The starting design was an antibody Fv modelled against a nucleotidyltransferase domain-containing protein from Sulfurimonas, with loops from both its heavy chain (HC) and light chain (LC) resting on the target.

Target: MFCYNKQMINVLQTFFKKYNFDFVLLFGSAVTQTMHEMSDIDIGIFTKDTISLKDLGYISAMLENKLNKRVDISLLRDLEKKDPNFVFSILENHQLITLQDETSYIDFKTKAQLSYLDHKELIETNLKGLKNRIENGNFARRNYA

Starting design: VH: QVQLVQSGAEVKKPGSSVKVSCKASGGTLSNELISWVRQAPGQGLEWMGWIIAKLGMTNYAQKFQGRVIITADESSNTAYMELNSLKSEDTAVYYCAKKQRKKATLIGLPPPYESMIWGQGTMVTVSS VL: DIVLTQTPLSLPVSLGDQASISCRSSQSPVNQDGVSYYHWYLQKPGQSPKLLIYKTDFRASGVPDRFSGSGSGTDFTLKISRVEAEDLGVYFCSQVTLLSTWTFGAGTKLELK

Computed backbone of the complex, before any changes:
């Protein structure tokens, strides 16, 4: 039971090592320790290249076969523009599977944080509140889609 | 092809500072993570830190924190490493380096080619 | 801090011998920051290091197939199936972390008996 996440992470790392994605991350229940039999495996892929639906289907099918679980893939490029609350929730609780372009990962995190803060009203008030909550460990989550 | 060309050898006295330059040609440094590594004569390789100029970010090895300053000038396409309060044990060849990856155009192909581009090295000698 | 321990530090060989170099990391990749990569470099006198093997077992461009890498967890191995004269020099293993911190082993000198 305790080896489940380690074995899953090893399978994911081995699988994605073969691809030229800038980075791949795991999020959702697999990271928040709420994983159960019916849970999906949530994968985020960042790439500057175009991915077809055929390629996504191939990756999902191969991983589902190896892991015997449903796999849900989210494309991370520009996600902060479409769904800033979702991307911020990914930021808060994720594990990197691969990292091949450090600049892309740091830039993604920076853009996701800035988009989340811009989504909130009154930037100056929000910055003071966020800083205080981080320092005290009381970070409130809002309106996750 | 990207090349990294470093400044020439320097002789310094203990207590002084050195600033080594690393100029890229055939490509832009701004989006690149540029690493600095040194090697004392007859010794192994030692990582000093890196810079990503576009993001205004640096990361320094703990050993050099407080003595090393890594900067970049995007207009001249040049990175710099400054090491302060020099000691005789800082005598070394100093290298800049970057990763080079070729993009794969299709999913499922063999892993993309990866290589490292190193500058030619800059000998810094610290002696009385 | 991560420490990479290479063994042996000196490896005398005859041309045509098989050679094997080991590298052990003081930290498991799983316990660190979730992602670490292991590489092998060859450095000849007066030259910059040259990448041979990246991500444990992939050969860099132009590297002959007599070089192979393997390993898992904290233990990694570089093998040369038949040593040639151009293979002589110092071999370094390295570990690169999420924050792109580099750690190098002390090196293994591959030299003629």

Numbering is sequential along each chain. HC CDR-H2 lay against the target helix bearing T103 and I106, while CDR-H3 reached target N20 and its neighbours. LC CDR-L1 followed the target strand from L96 to L99, CDR-L2 met target K17, and CDR-L3 sat by target L99 and E102. Every structure below, like every gain, loss or lack of change, was computed rather than measured.

## Design 1

HC L55V/A104L/I107L with LC G34I was inferior to the start by the score. HC L55 had packed against target I106 and D107, and HC I107 against target Y19, D55 and I59. Reshaping these side chains may have spoiled their fit, but no reliable pose emerged to show it.

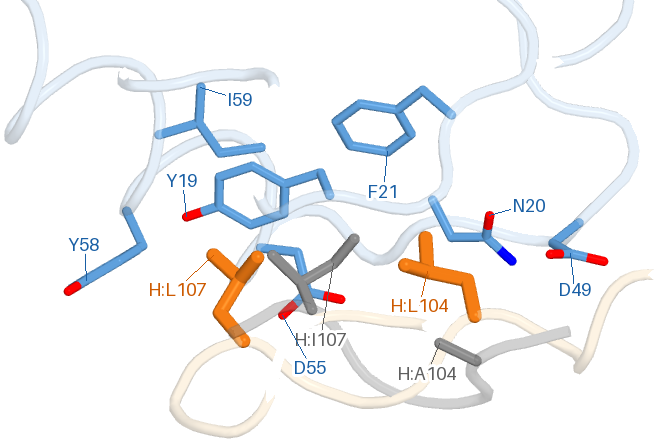
HC I107L/A104L near target Y19, N20, D55 and I59, with old side chains gray, new ones orange and target residues blue. Only one of the repeated predictions is pictured each time, with dashes for its possible hydrogen bonds; some don't hold up in repeat predictions, and the text doesn't count them.

## Design 2

HC R101K/I107V with LC K55L/D57S weakened predicted binding. HC R101 and LC D57 had formed salt bridges with target D101 and K17, respectively, and LC K55 had hydrogen-bonded to target Q100. The new placement was uncertain, though losing such polar pairings is a plausible cost.

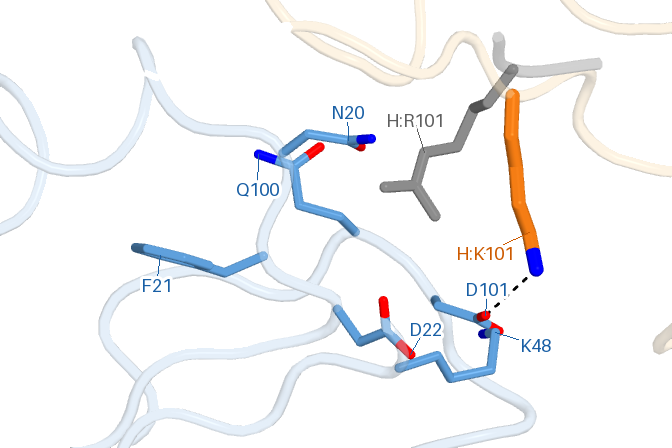
HC R101K beside target N20, D22, Q100 and D101.

## Design 3

HC T105S was superior by the score and became the best design so far. Neither threonine nor serine held a steady target contact, so the effect was presumably indirect. The pose shifted: HC I107 reached target I51, and LC L99 settled against target L99 and E102. Some contacts lapsed, including the hydrogen bond from LC S100 to target E102.

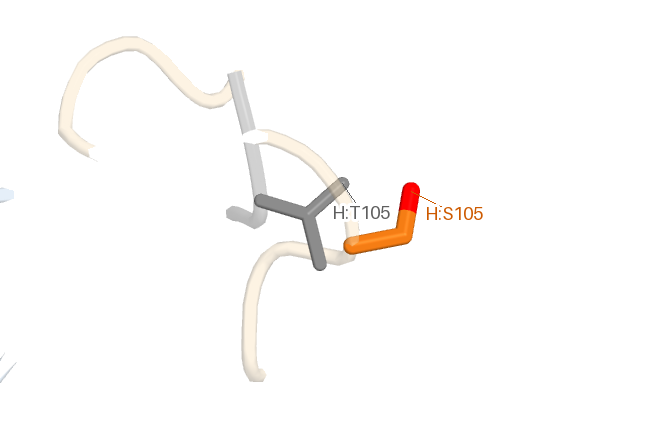
HC T105S, with no target residue near enough to draw.

## Design 4

With HC L106P and LC Q32K/D33E/L98P, predicted binding was far stronger, and all four mutations were carried forward. LC K32 gained a backbone hydrogen bond to target Q95, and HC K54 formed a salt bridge with target D107. LC P98 retained the leucine's packing against target L99 and E102. Proline restricts the backbone and may have steadied both CDR3 loops, but no single mutation can be credited.

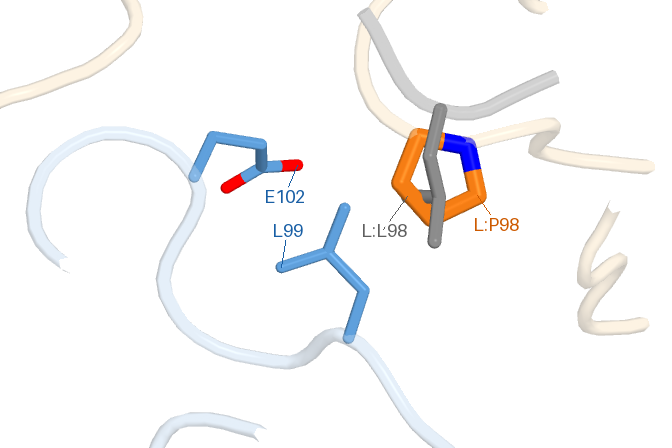
LC L98P against target L99 and E102.

## Design 5

HC P112Q with LC K32I/G34K/Y37F proved inferior by the score to Design 4. Lacking tyrosine's hydroxyl, LC F37 rested against target L99 without hydrogen-bonding to its backbone, and HC Q112 gave up packing against target N20. Either loss could have mattered. LC I32 kept the bond to target Q95, which used the binder's backbone.

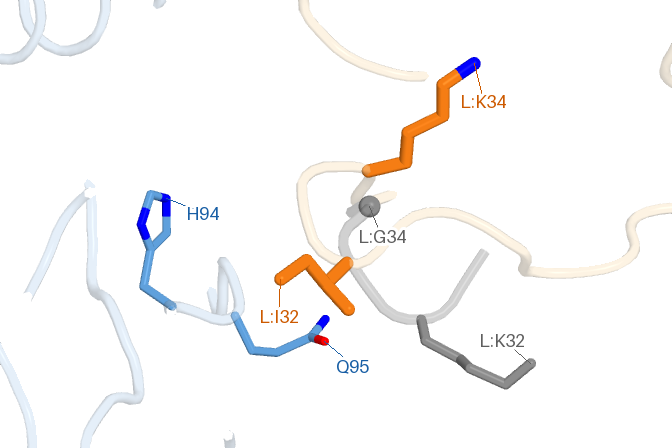
LC K32I/G34K near target H94 and Q95, with the old binder laid onto the new pose.

## Design 6

Predicted binding was far weaker after HC R101K/G108T with LC Y37R/L99I. HC R101 had hydrogen-bonded to target N20 and paired with target D22 and D101, a network better suited to arginine's broad guanidinium than to lysine's single amine. However, both mutated LC residues had also gripped target L99, and without a dependable pose the cause remained open.

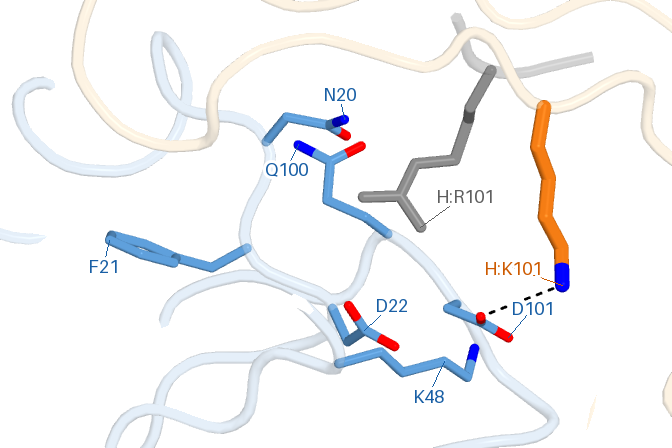
HC R101K among target N20, D22 and D101.

## Design 7

HC T28S left predicted binding essentially unchanged. Neither side chain engaged the target steadily, so the missing methyl group probably mattered little. Design 4 remained the best design so far.

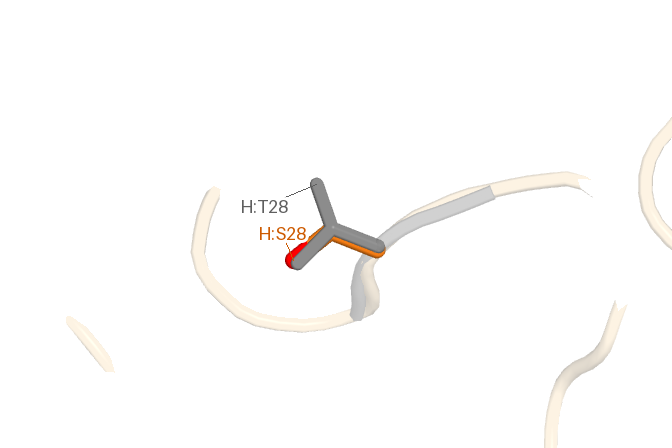
HC T28S, with no target residue within drawing range.

## Design 8

LC Y37W alone was inferior by the score. Tryptophan packed against target K17 and T98 but lost the hydrogen bond to the target L99 backbone, while LC V35 came off target L96. As with phenylalanine in Design 5, ring packing apparently did not make up for a well-placed hydroxyl.

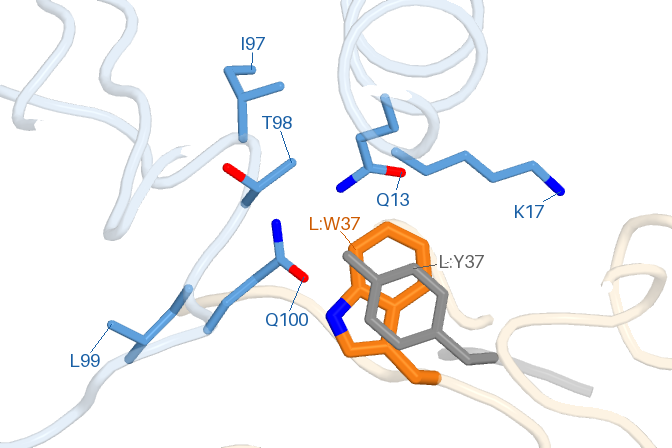
LC Y37W near target K17, T98 and L99.

## Design 9

HC L33F/I52F/K54G/R101P made predicted binding far weaker. The complex could not be placed with confidence. Glycine and proline removed the positive charges that had paired with target D107, D22 and D101, a likely penalty, although the two added rings may also have crowded the target helix.

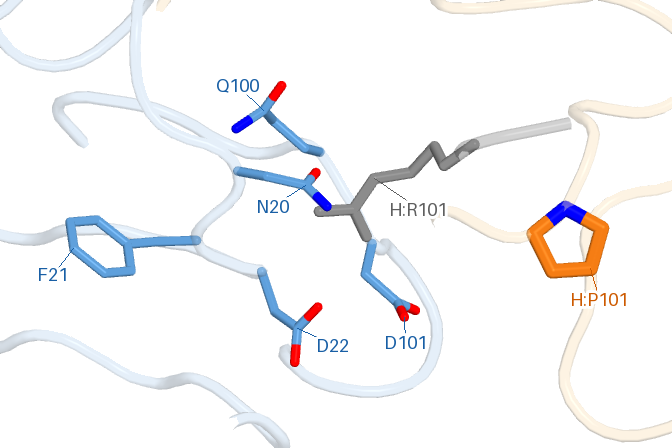
HC R101P, laid onto the earlier design's pose, near target N20, D22 and D101.

## Design 10

The single mutation LC L99T was far inferior by the score. Leucine had nestled among target L99, E102, Y105 and I106, whereas the shorter, polar threonine made no lasting contact. Neighbouring LC P98 lost its packing too, and new contacts elsewhere did not compensate. This largely hydrophobic patch seemed to need a nonpolar side chain with enough reach.

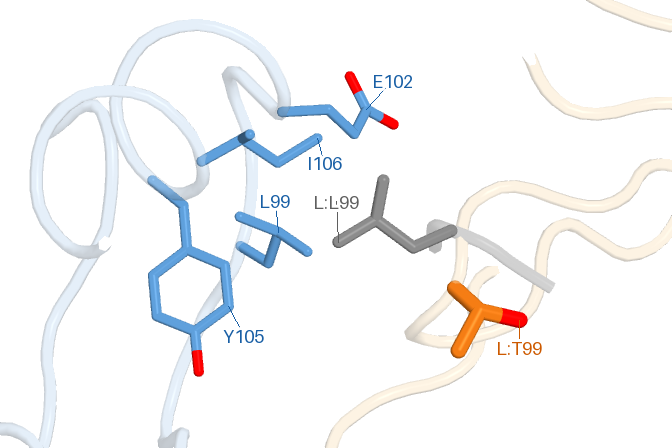
LC L99T facing target L99, E102, Y105 and I106.

## Design 11

HC G108A/L109P with LC G34S/T97I strengthened predicted binding and replaced Design 4 as the best design so far. Of the new residues, only LC S34 even grazed the target. However, HC P106 gained a backbone-to-backbone hydrogen bond with target N20 and packing against target F21 and D49, while HC I107 left target Y19. The mutations may have helped by reshaping CDR-H3.

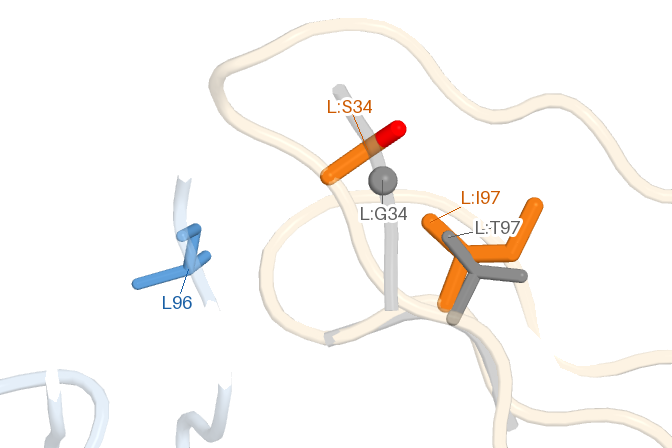
LC G34S/T97I with target L96.

## Design 12

HC N31K/K103R with LC E33Q/V35S was inferior to Design 11 by the score. Neutral LC Q33 lost glutamate's salt bridge to target K109, LC S35 lost valine's packing against target L96, and LC K32 shed hydrogen bonds to target V31, N93 and L96. HC R103 paired with target D22 and D49 but approached the positive target K48. Loosening CDR-L1 may have outweighed the new salt bridges.

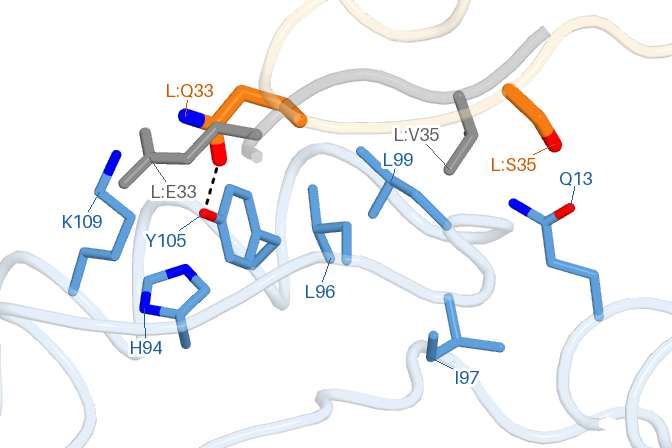
LC E33Q/V35S near target H94, L96 and K109.

## Design 13

Combining HC R101G/S105F with LC Y37R/P98V gave far weaker predicted binding. No trustworthy pose was found. The mutations removed both the arginine that held target N20 and D22 and the tyrosine that bonded to target L99, so their effects could not be separated.

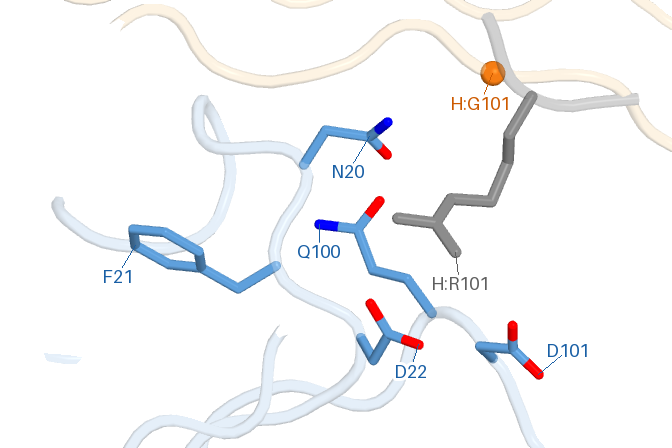
HC R101G near target N20, D22 and Q100.

## Design 14

HC R101W/Y113W with LC V30I/L99R came out far inferior by the score. HC W101 merely packed against target N20, and HC W113 lost tyrosine's hydrogen bonds to target K17 and Q100. LC R99 preserved leucine's contacts but brought a positive charge close to target K109. Lost hydrogen bonds and repulsion may both have contributed.

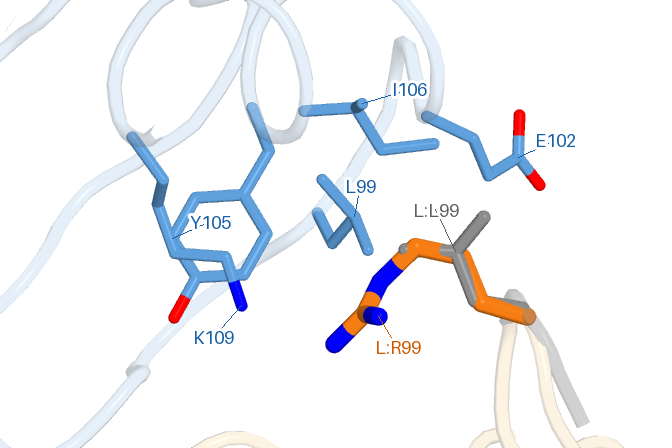
LC L99R among target L99, Y105, I106 and K109.

## Design 15

Predicted binding was weaker with HC I107S/P109S/Y113D and LC D57Y. HC S107 lost isoleucine's packing against target F21, I51 and D55, HC D113 kept none of tyrosine's contacts, and LC Y57 forfeited the salt bridge to target K17. New salt bridges from HC K99 and R101 apparently could not cover these losses.

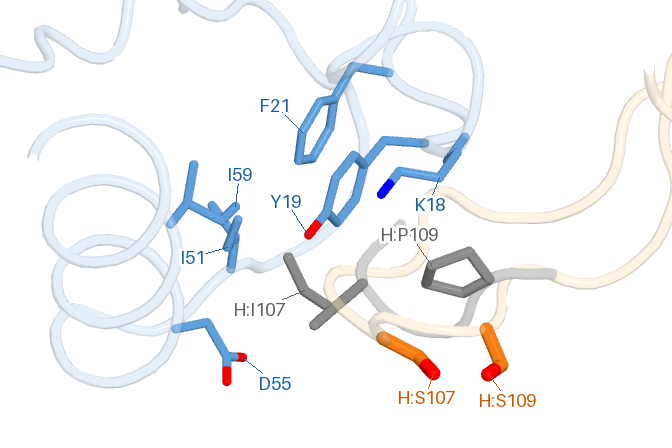
HC I107S/P109S near target Y19, F21, I51 and D55.

## What the predictions favor

Design 11 was the best overall, with a confidently modelled interface and far stronger predicted binding than the start. It carried HC T105S/L106P/G108A/L109P and LC Q32K/D33E/G34S/T97I/L98P.

Final design: VH: QVQLVQSGAEVKKPGSSVKVSCKASGGTLSNELISWVRQAPGQGLEWMGWIIAKLGMTNYAQKFQGRVIITADESSNTAYMELNSLKSEDTAVYYCAKKQRKKASPIAPPPPYESMIWGQGTMVTVSS VL: DIVLTQTPLSLPVSLGDQASISCRSSQSPVNKESVSYYHWYLQKPGQSPKLLIYKTDFRASGVPDRFSGSGSGTDFTLKISRVEAEDLGVYFCSQVIPLSTWTFGAGTKLELK

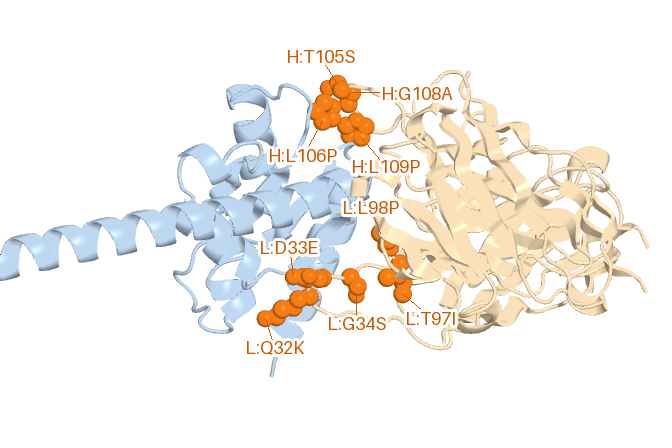
The whole final complex, with the target pale blue, the binder pale orange and side chains differing from the start as orange spheres.

Single mutations gave the clearest evidence: the predictions favor leucine at LC 99, against the hydrophobic patch around target Y105 and I106, and tyrosine at LC 37, bonded to the target L99 backbone. Serine at HC 105 also helped, probably indirectly.

Less certainly, contacts and grouped mutations support arginine at HC 101 and tyrosine at HC 113 around target N20 and Q100, isoleucine at HC 107 against target F21 and I51, and prolines at HC 106 and LC 98. They also favor complementary charges, with HC K54, LC E33 and LC D57 facing target D107, K109 and K17, respectively.

The predictions argue against trading hydrogen bonds for bulk, making hydrophobic contact residues small and polar, or placing positive charge beside target lysines.